Researcher: A tyrosine on one of the target's helices lies amid the residues that this 92-residue minibinder covers. The target is a PadR N-terminal domain-containing transcription regulator from Bacillales.

Target: MSIRSQLLKGILDGCVLAVIEKEPVYGYILSKKLQQIGLQEISEGTLYPVLLRLQKNGWIHGEMRPSDSGPSRKYYELTEKGKSALDEITTEWQQIAAPVQLLLKGRSEDA

Starting binder: SQLERDIRLFFNLYRQVKRVVREALEKGMSPEDQKRAFKRVIREAYRTADADVVDDIFIFLVNFLQGELPEIGKVQGKAFMEAQAEARRAAQ

How do they meet?

Modeller: Every structure and binding outcome here is computed, not measured. Binder helix 1 lies along target Glu44, Gly45 and Pro49, while helix 3 runs from that tyrosine, Tyr48, toward target Tyr28 and Pro71. Each design mutates the best binder so far, the template.

Researcher: Binder Gln66, on helix 3, rests against target Pro71. What does Gln66 to Tyr do?

Modeller: Computed binding goes up sharply, and this becomes the template. Tyr66 only grazes Pro71, but the binder shifts. Its Leu3 reaches target Leu52, its Phe11 meets Pro49, and its Tyr14 hydrogen-bonds to Glu44, while its Glu4 and Asp6 leave target Lys9 and Pro49. The gain may come from this repositioning.

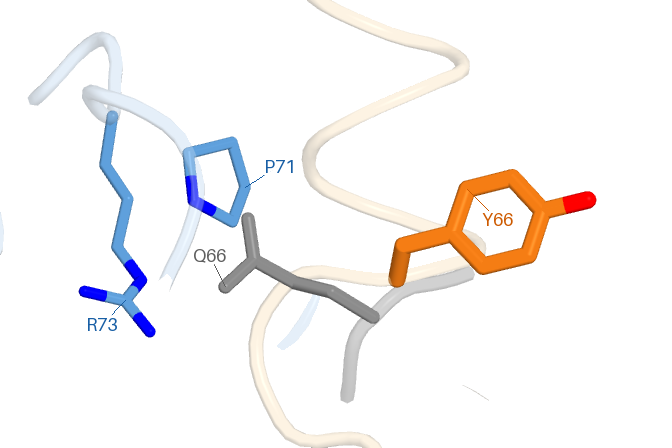
Gln66 to Tyr, with the old side chain gray, the new one orange, and target Pro71 and Arg73 blue. Dashes in these pictures mark polar contacts in a single prediction; the text follows the consensus of the predictions, so the two can differ.

Researcher: On the same helix, Phe60 contacts target Glu44, Tyr48 and Leu51. How about Phe60 to Leu?

Modeller: Predicted binding is much weaker, and no reliable pose emerges. Leucine is hydrophobic too, but probably cannot fill the ring's space.

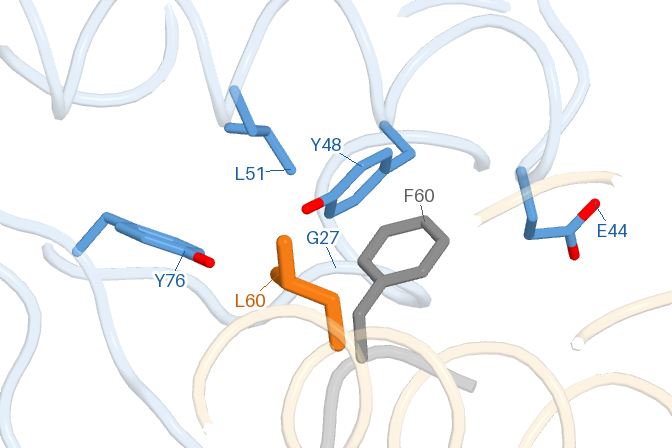
Phe60 to Leu beside target Glu44, Tyr48 and Leu51.

Researcher: And nearby Phe58 to Met, where the ring has no consistent target contact?

Modeller: Computed binding is essentially unchanged, so the template stays. Methionine finds no lasting partner either, though binder Phe10 picks up target Pro49.

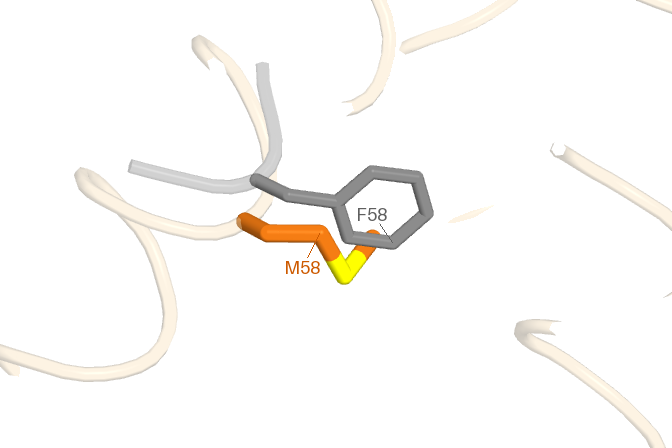
Phe58 to Met, with no target residue close enough to draw.

Researcher: What about Phe60 to Ile, replacing the ring against target Glu44, Tyr48 and Leu51?

Modeller: The design is far inferior by the score and cannot be placed with confidence. A branched aliphatic group seems a poor substitute for a broad, flat face.

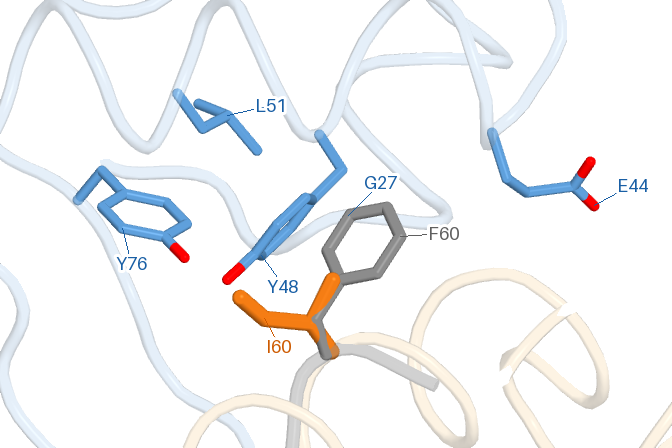
Phe60 to Ile near target Glu44, Tyr48 and Leu51.

Researcher: Asp56, also on helix 3, hydrogen-bonds to target Tyr48 and forms a salt bridge with Lys74. What follows from Asp56 to Tyr?

Modeller: Computed binding drops steeply, leaving the pose uncertain. Tyrosine removes the charge that pairs with lysine and adds bulk, and either could be responsible.

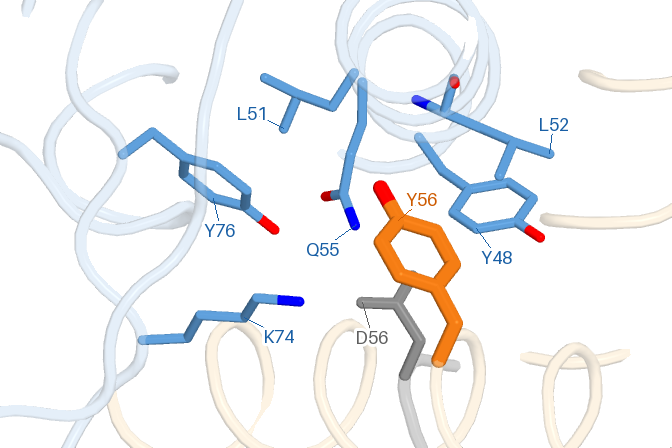
Asp56 to Tyr with target Tyr48 and Lys74.

Researcher: On binder helix 1, Phe10 lies against target Gly45 and Tyr48. How does Phe10 to Leu fare?

Modeller: It is predicted to bind far more weakly, with no dependable placement. Glycine leaves backbone exposed, which a ring probably covers better than leucine does.

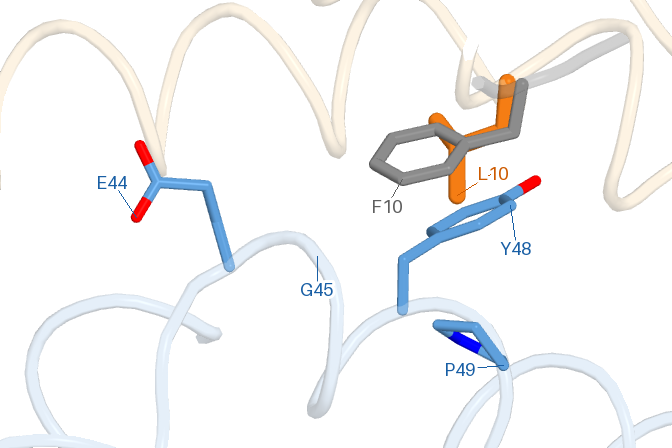
Phe10 to Leu, laid onto the earlier pose, by target Gly45 and Tyr48.

Researcher: And Phe10 to Ile, over those same residues?

Modeller: The modelled interface deteriorates badly. Ile10 touches target Tyr48 and Pro49 but leaves Gly45, again suggesting that the ring fits better. Binder Phe60 gains target Gly27, while binder Leu3 loses Arg53.

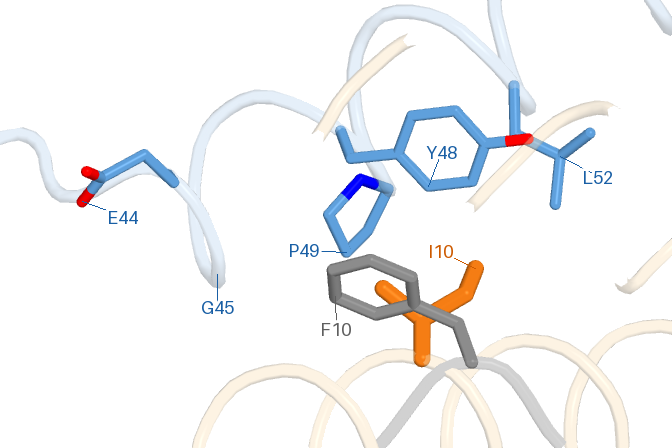
Phe10 to Ile beside target Gly45, Tyr48 and Pro49.

Researcher: Leu3, early in binder helix 1, touches target Leu52, Arg53 and Lys56. What happens with Leu3 to Tyr?

Modeller: Predicted binding is much weaker. Tyr3 keeps Arg53 but trades the others for target Lys9. Binder Glu4 gains target Met1, but binder Phe11 loses Pro49 and Tyr14 its hydrogen bond to Glu44. The larger ring may unsettle the helix's packing.

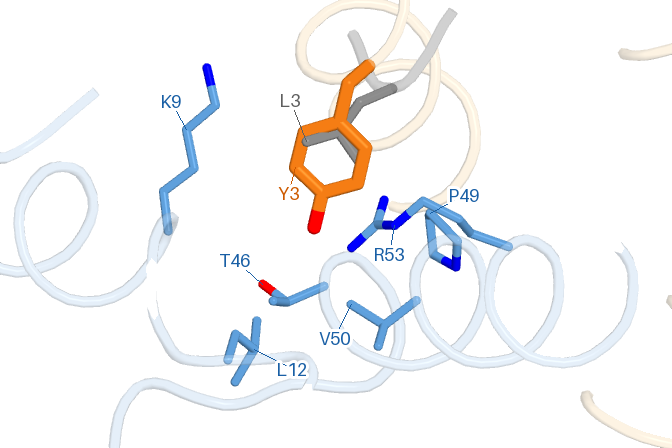
Leu3 to Tyr near target Lys9 and Arg53, with the old binder laid onto the new pose.

Researcher: What if the ring touching target Glu44, Tyr48 and Leu51 becomes an acid, Phe60 to Asp?

Modeller: Computed binding goes down a long way, with no trustworthy pose. Like leucine and isoleucine, aspartate presumably misses the ring's packing, and it may also repel Glu44.

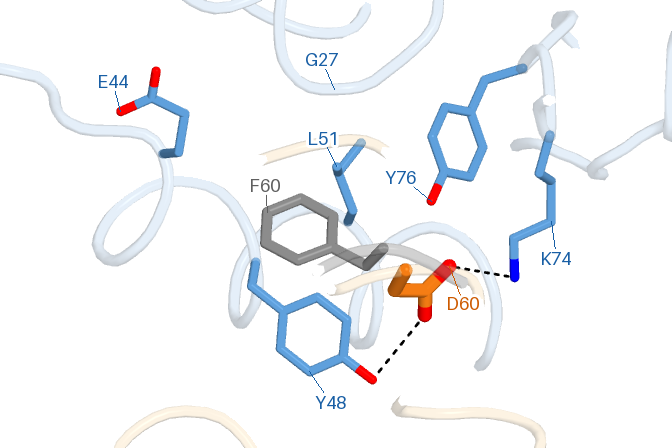
Phe60 to Asp among target Glu44, Tyr48 and Leu51.

Researcher: Arg47, on binder helix 2, has no persistent contact with the target. What about Arg47 to Glu?

Modeller: This design is predicted to bind more tightly and becomes the template, keeping Tyr66. Glu47 has no regular target partner either, so contacts don't explain the gain. An effect on the binder's overall charge or fold is possible.

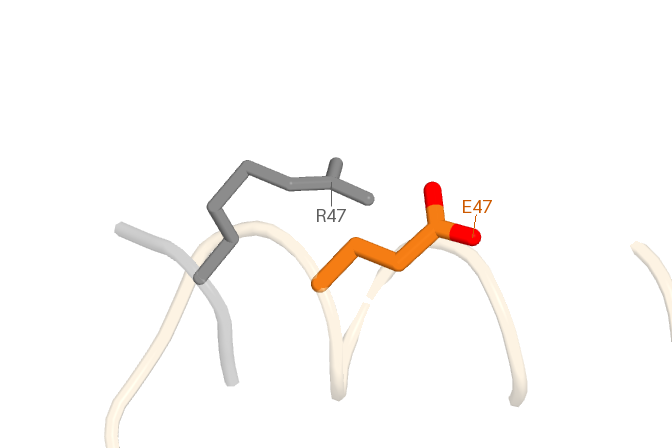
Arg47 to Glu, with no target residue near enough to show.

Researcher: Binder Phe10 now touches target Glu44, Gly45 and Tyr48. How does Phe10 to Trp compare?

Modeller: By the score, it is greatly inferior. Trp10 contacts target Gly45, Tyr48 and Pro49 and hydrogen-bonds to the Gly45 backbone. Binder Lys18 gains a salt bridge to Glu44, but binder Phe11 loses Gly45. With both smaller and larger replacements failing, shape seems to matter more here than extra polar bonds.

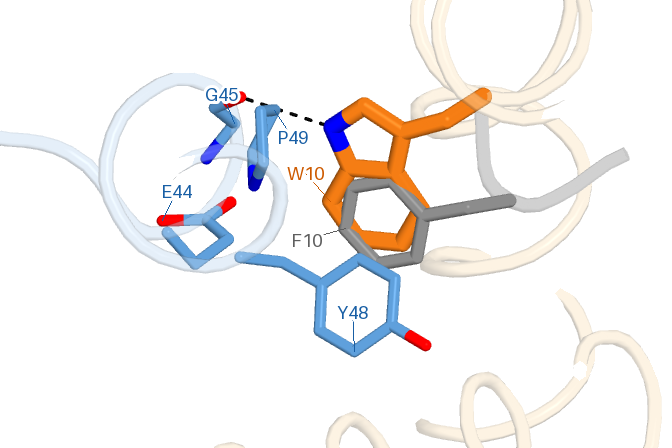
Phe10 to Trp with target Gly45, Tyr48 and Pro49.

Researcher: Asn63, on binder helix 3, touches target Tyr26 and Arg73 and hydrogen-bonds to the Ser72 backbone. What comes of Asn63 to Phe?

Modeller: Computed binding falls heavily, and the placement is unresolved. Phenylalanine cannot make that hydrogen bond and may crowd the target's loop.

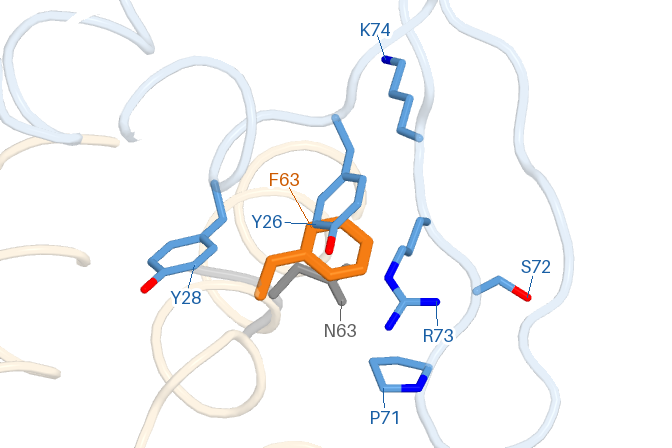
Asn63 to Phe beside target Tyr26, Ser72 and Arg73.

Researcher: A turn away, binder Ile59 leans on Met64 in a target strand. And Ile59 to Thr?

Modeller: The modelled interface deteriorates severely. Thr59 still meets Met64, and binder Asp56 settles against Tyr48, but binder Leu3 loses target Leu52 and Lys56, and Phe11 loses Pro49. The smaller, more polar threonine probably suits methionine less well.

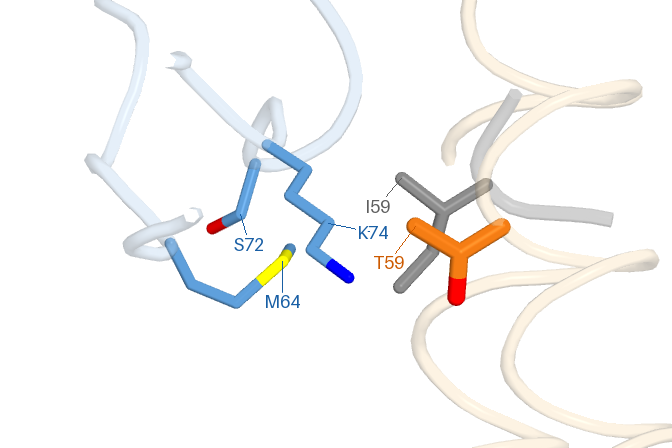
Ile59 to Thr next to target Met64.

Researcher: Phe80, on binder helix 4, lacks any stable target contact. What does Phe80 to Met give?

Modeller: Much weaker predicted binding. Met80 also stays off the target, yet the binder moves. Its Asp6, Ile7 and Lys78 gain target Pro49, Thr46 and Gly70 respectively, while its Leu3 loses Leu52 and Lys56 and its Phe11 loses Pro49. The ring may support the binder's own fold.

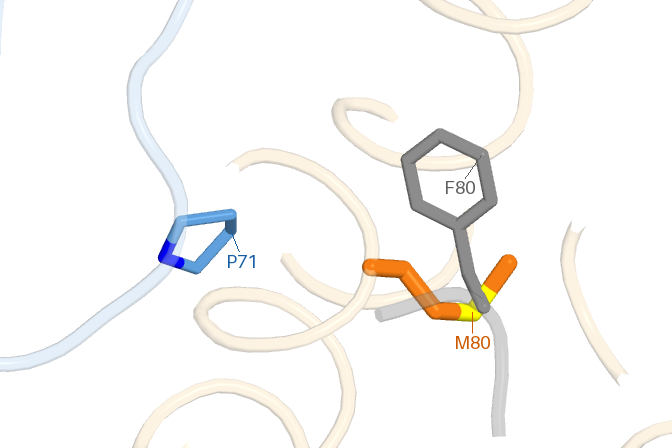
Phe80 to Met, shown with target Pro71.

Researcher: Binder Phe64, on helix 3, nestles against target Gly27, Tyr28, Ser31 and Glu44. What about Phe64 to Tyr?

Modeller: Computed binding goes down. Tyr64 keeps those contacts and adds a hydrogen bond to Ser31, so the contacts offer no clear explanation. Perhaps that bond doesn't repay stripping water from the hydroxyl.

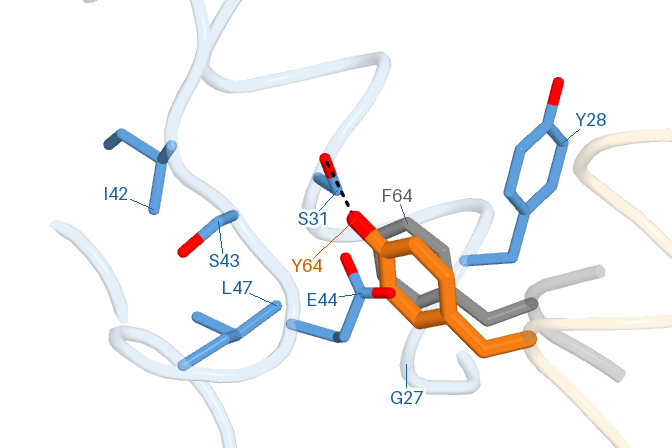
Phe64 to Tyr among target Gly27, Tyr28, Ser31 and Glu44.

Researcher: And Asn63 to Asp, where the amide meets target Tyr26, Arg73 and the Ser72 backbone?

Modeller: That design is inferior by the score. Asp63 keeps Tyr26, loses Arg73 and bonds to the target's Gly27 backbone instead. Aspartate has a similar shape but no side-chain hydrogen-bond donor, which may account for the switch.

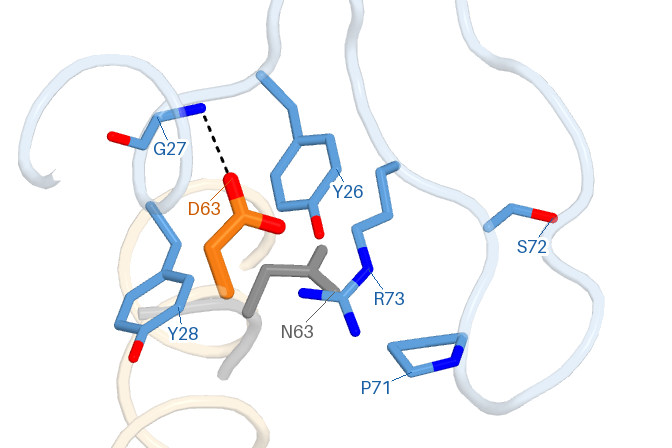
Asn63 to Asp near target Tyr26, Gly27 and Ser72.

Researcher: Phe11, on binder helix 1, covers target Gly45 and Pro49. How does Phe11 to Gln do?

Modeller: It is predicted to bind much more weakly. Gln11 keeps only Gly45. Binder Ile7 gains target Thr46 and binder Phe10 trades Glu44 for Pro49, while binder Leu3 loses Leu52 and Lys56. A flexible amide is likely a poorer partner for proline than an aromatic face.

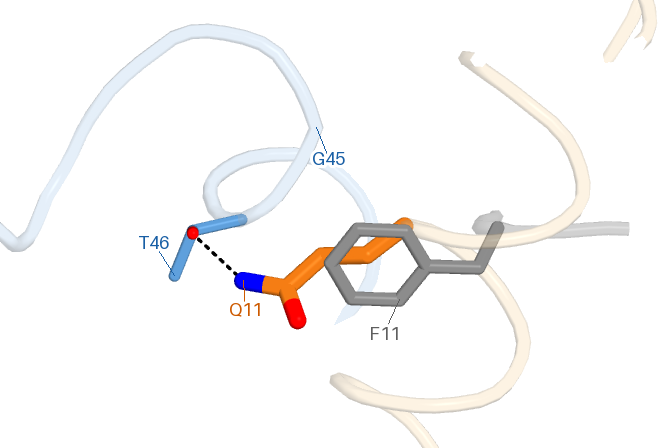
Phe11 to Gln by target Gly45 and Thr46, with the old binder laid onto the new pose.

Researcher: What of Asn63 to Leu, replacing the amide beside target Tyr26, Ser72 and Arg73?

Modeller: Predicted binding is far weaker, and no convincing pose appears. Leucine is close in size but nonpolar, suggesting that this position needs the amide's hydrogen bonding.

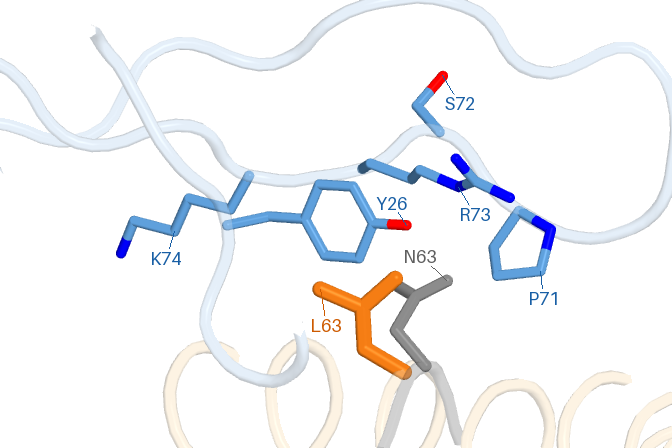
Asn63 to Leu with target Tyr26, Ser72 and Arg73.

Researcher: Which design is best overall?

Modeller: The one carrying Gln66 to Tyr and Arg47 to Glu. Its predicted binding is far stronger than the starting binder's, and its interface is modelled with confidence.

Final binder: SQLERDIRLFFNLYRQVKRVVREALEKGMSPEDQKRAFKRVIREAYETADADVVDDIFIFLVNFLYGELPEIGKVQGKAFMEAQAEARRAAQ

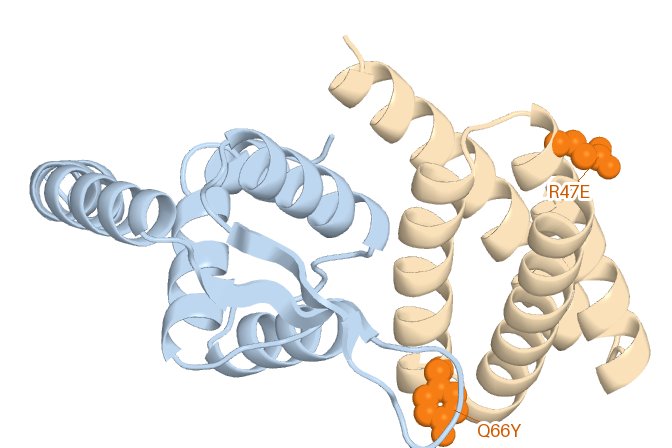
The final complex, with the target pale blue, the binder pale orange, and binder Glu47 and Tyr66 as orange spheres.

Researcher: So what does this target want from a binder?

Modeller: The predictions favor flat, nonpolar rings around target Gly45, Tyr48 and Pro49, supplied by binder Phe10, Phe11 and Phe60, with binder Phe64 against target Gly27 and Tyr28. They favor aliphatic side chains at the edges: binder Leu3 on target Leu52, and binder Ile59 on target Met64.

The preferred polar groups are specific. Binder Asp56 offers an acid to target Tyr48 and Lys74, and binder Asn63 a neutral amide to the target's Ser72 backbone. Binder Tyr14 also hydrogen-bonds to target Glu44, though no mutation tests it. Binder Tyr66, Glu47 and Phe80 are favored despite little or no direct contact.

The predictions argue against resizing the interface phenylalanines or making them more polar, and against replacing that acid or amide with a hydrophobic group. An extra hydrogen bond is not reason enough to alter a side chain that already fits.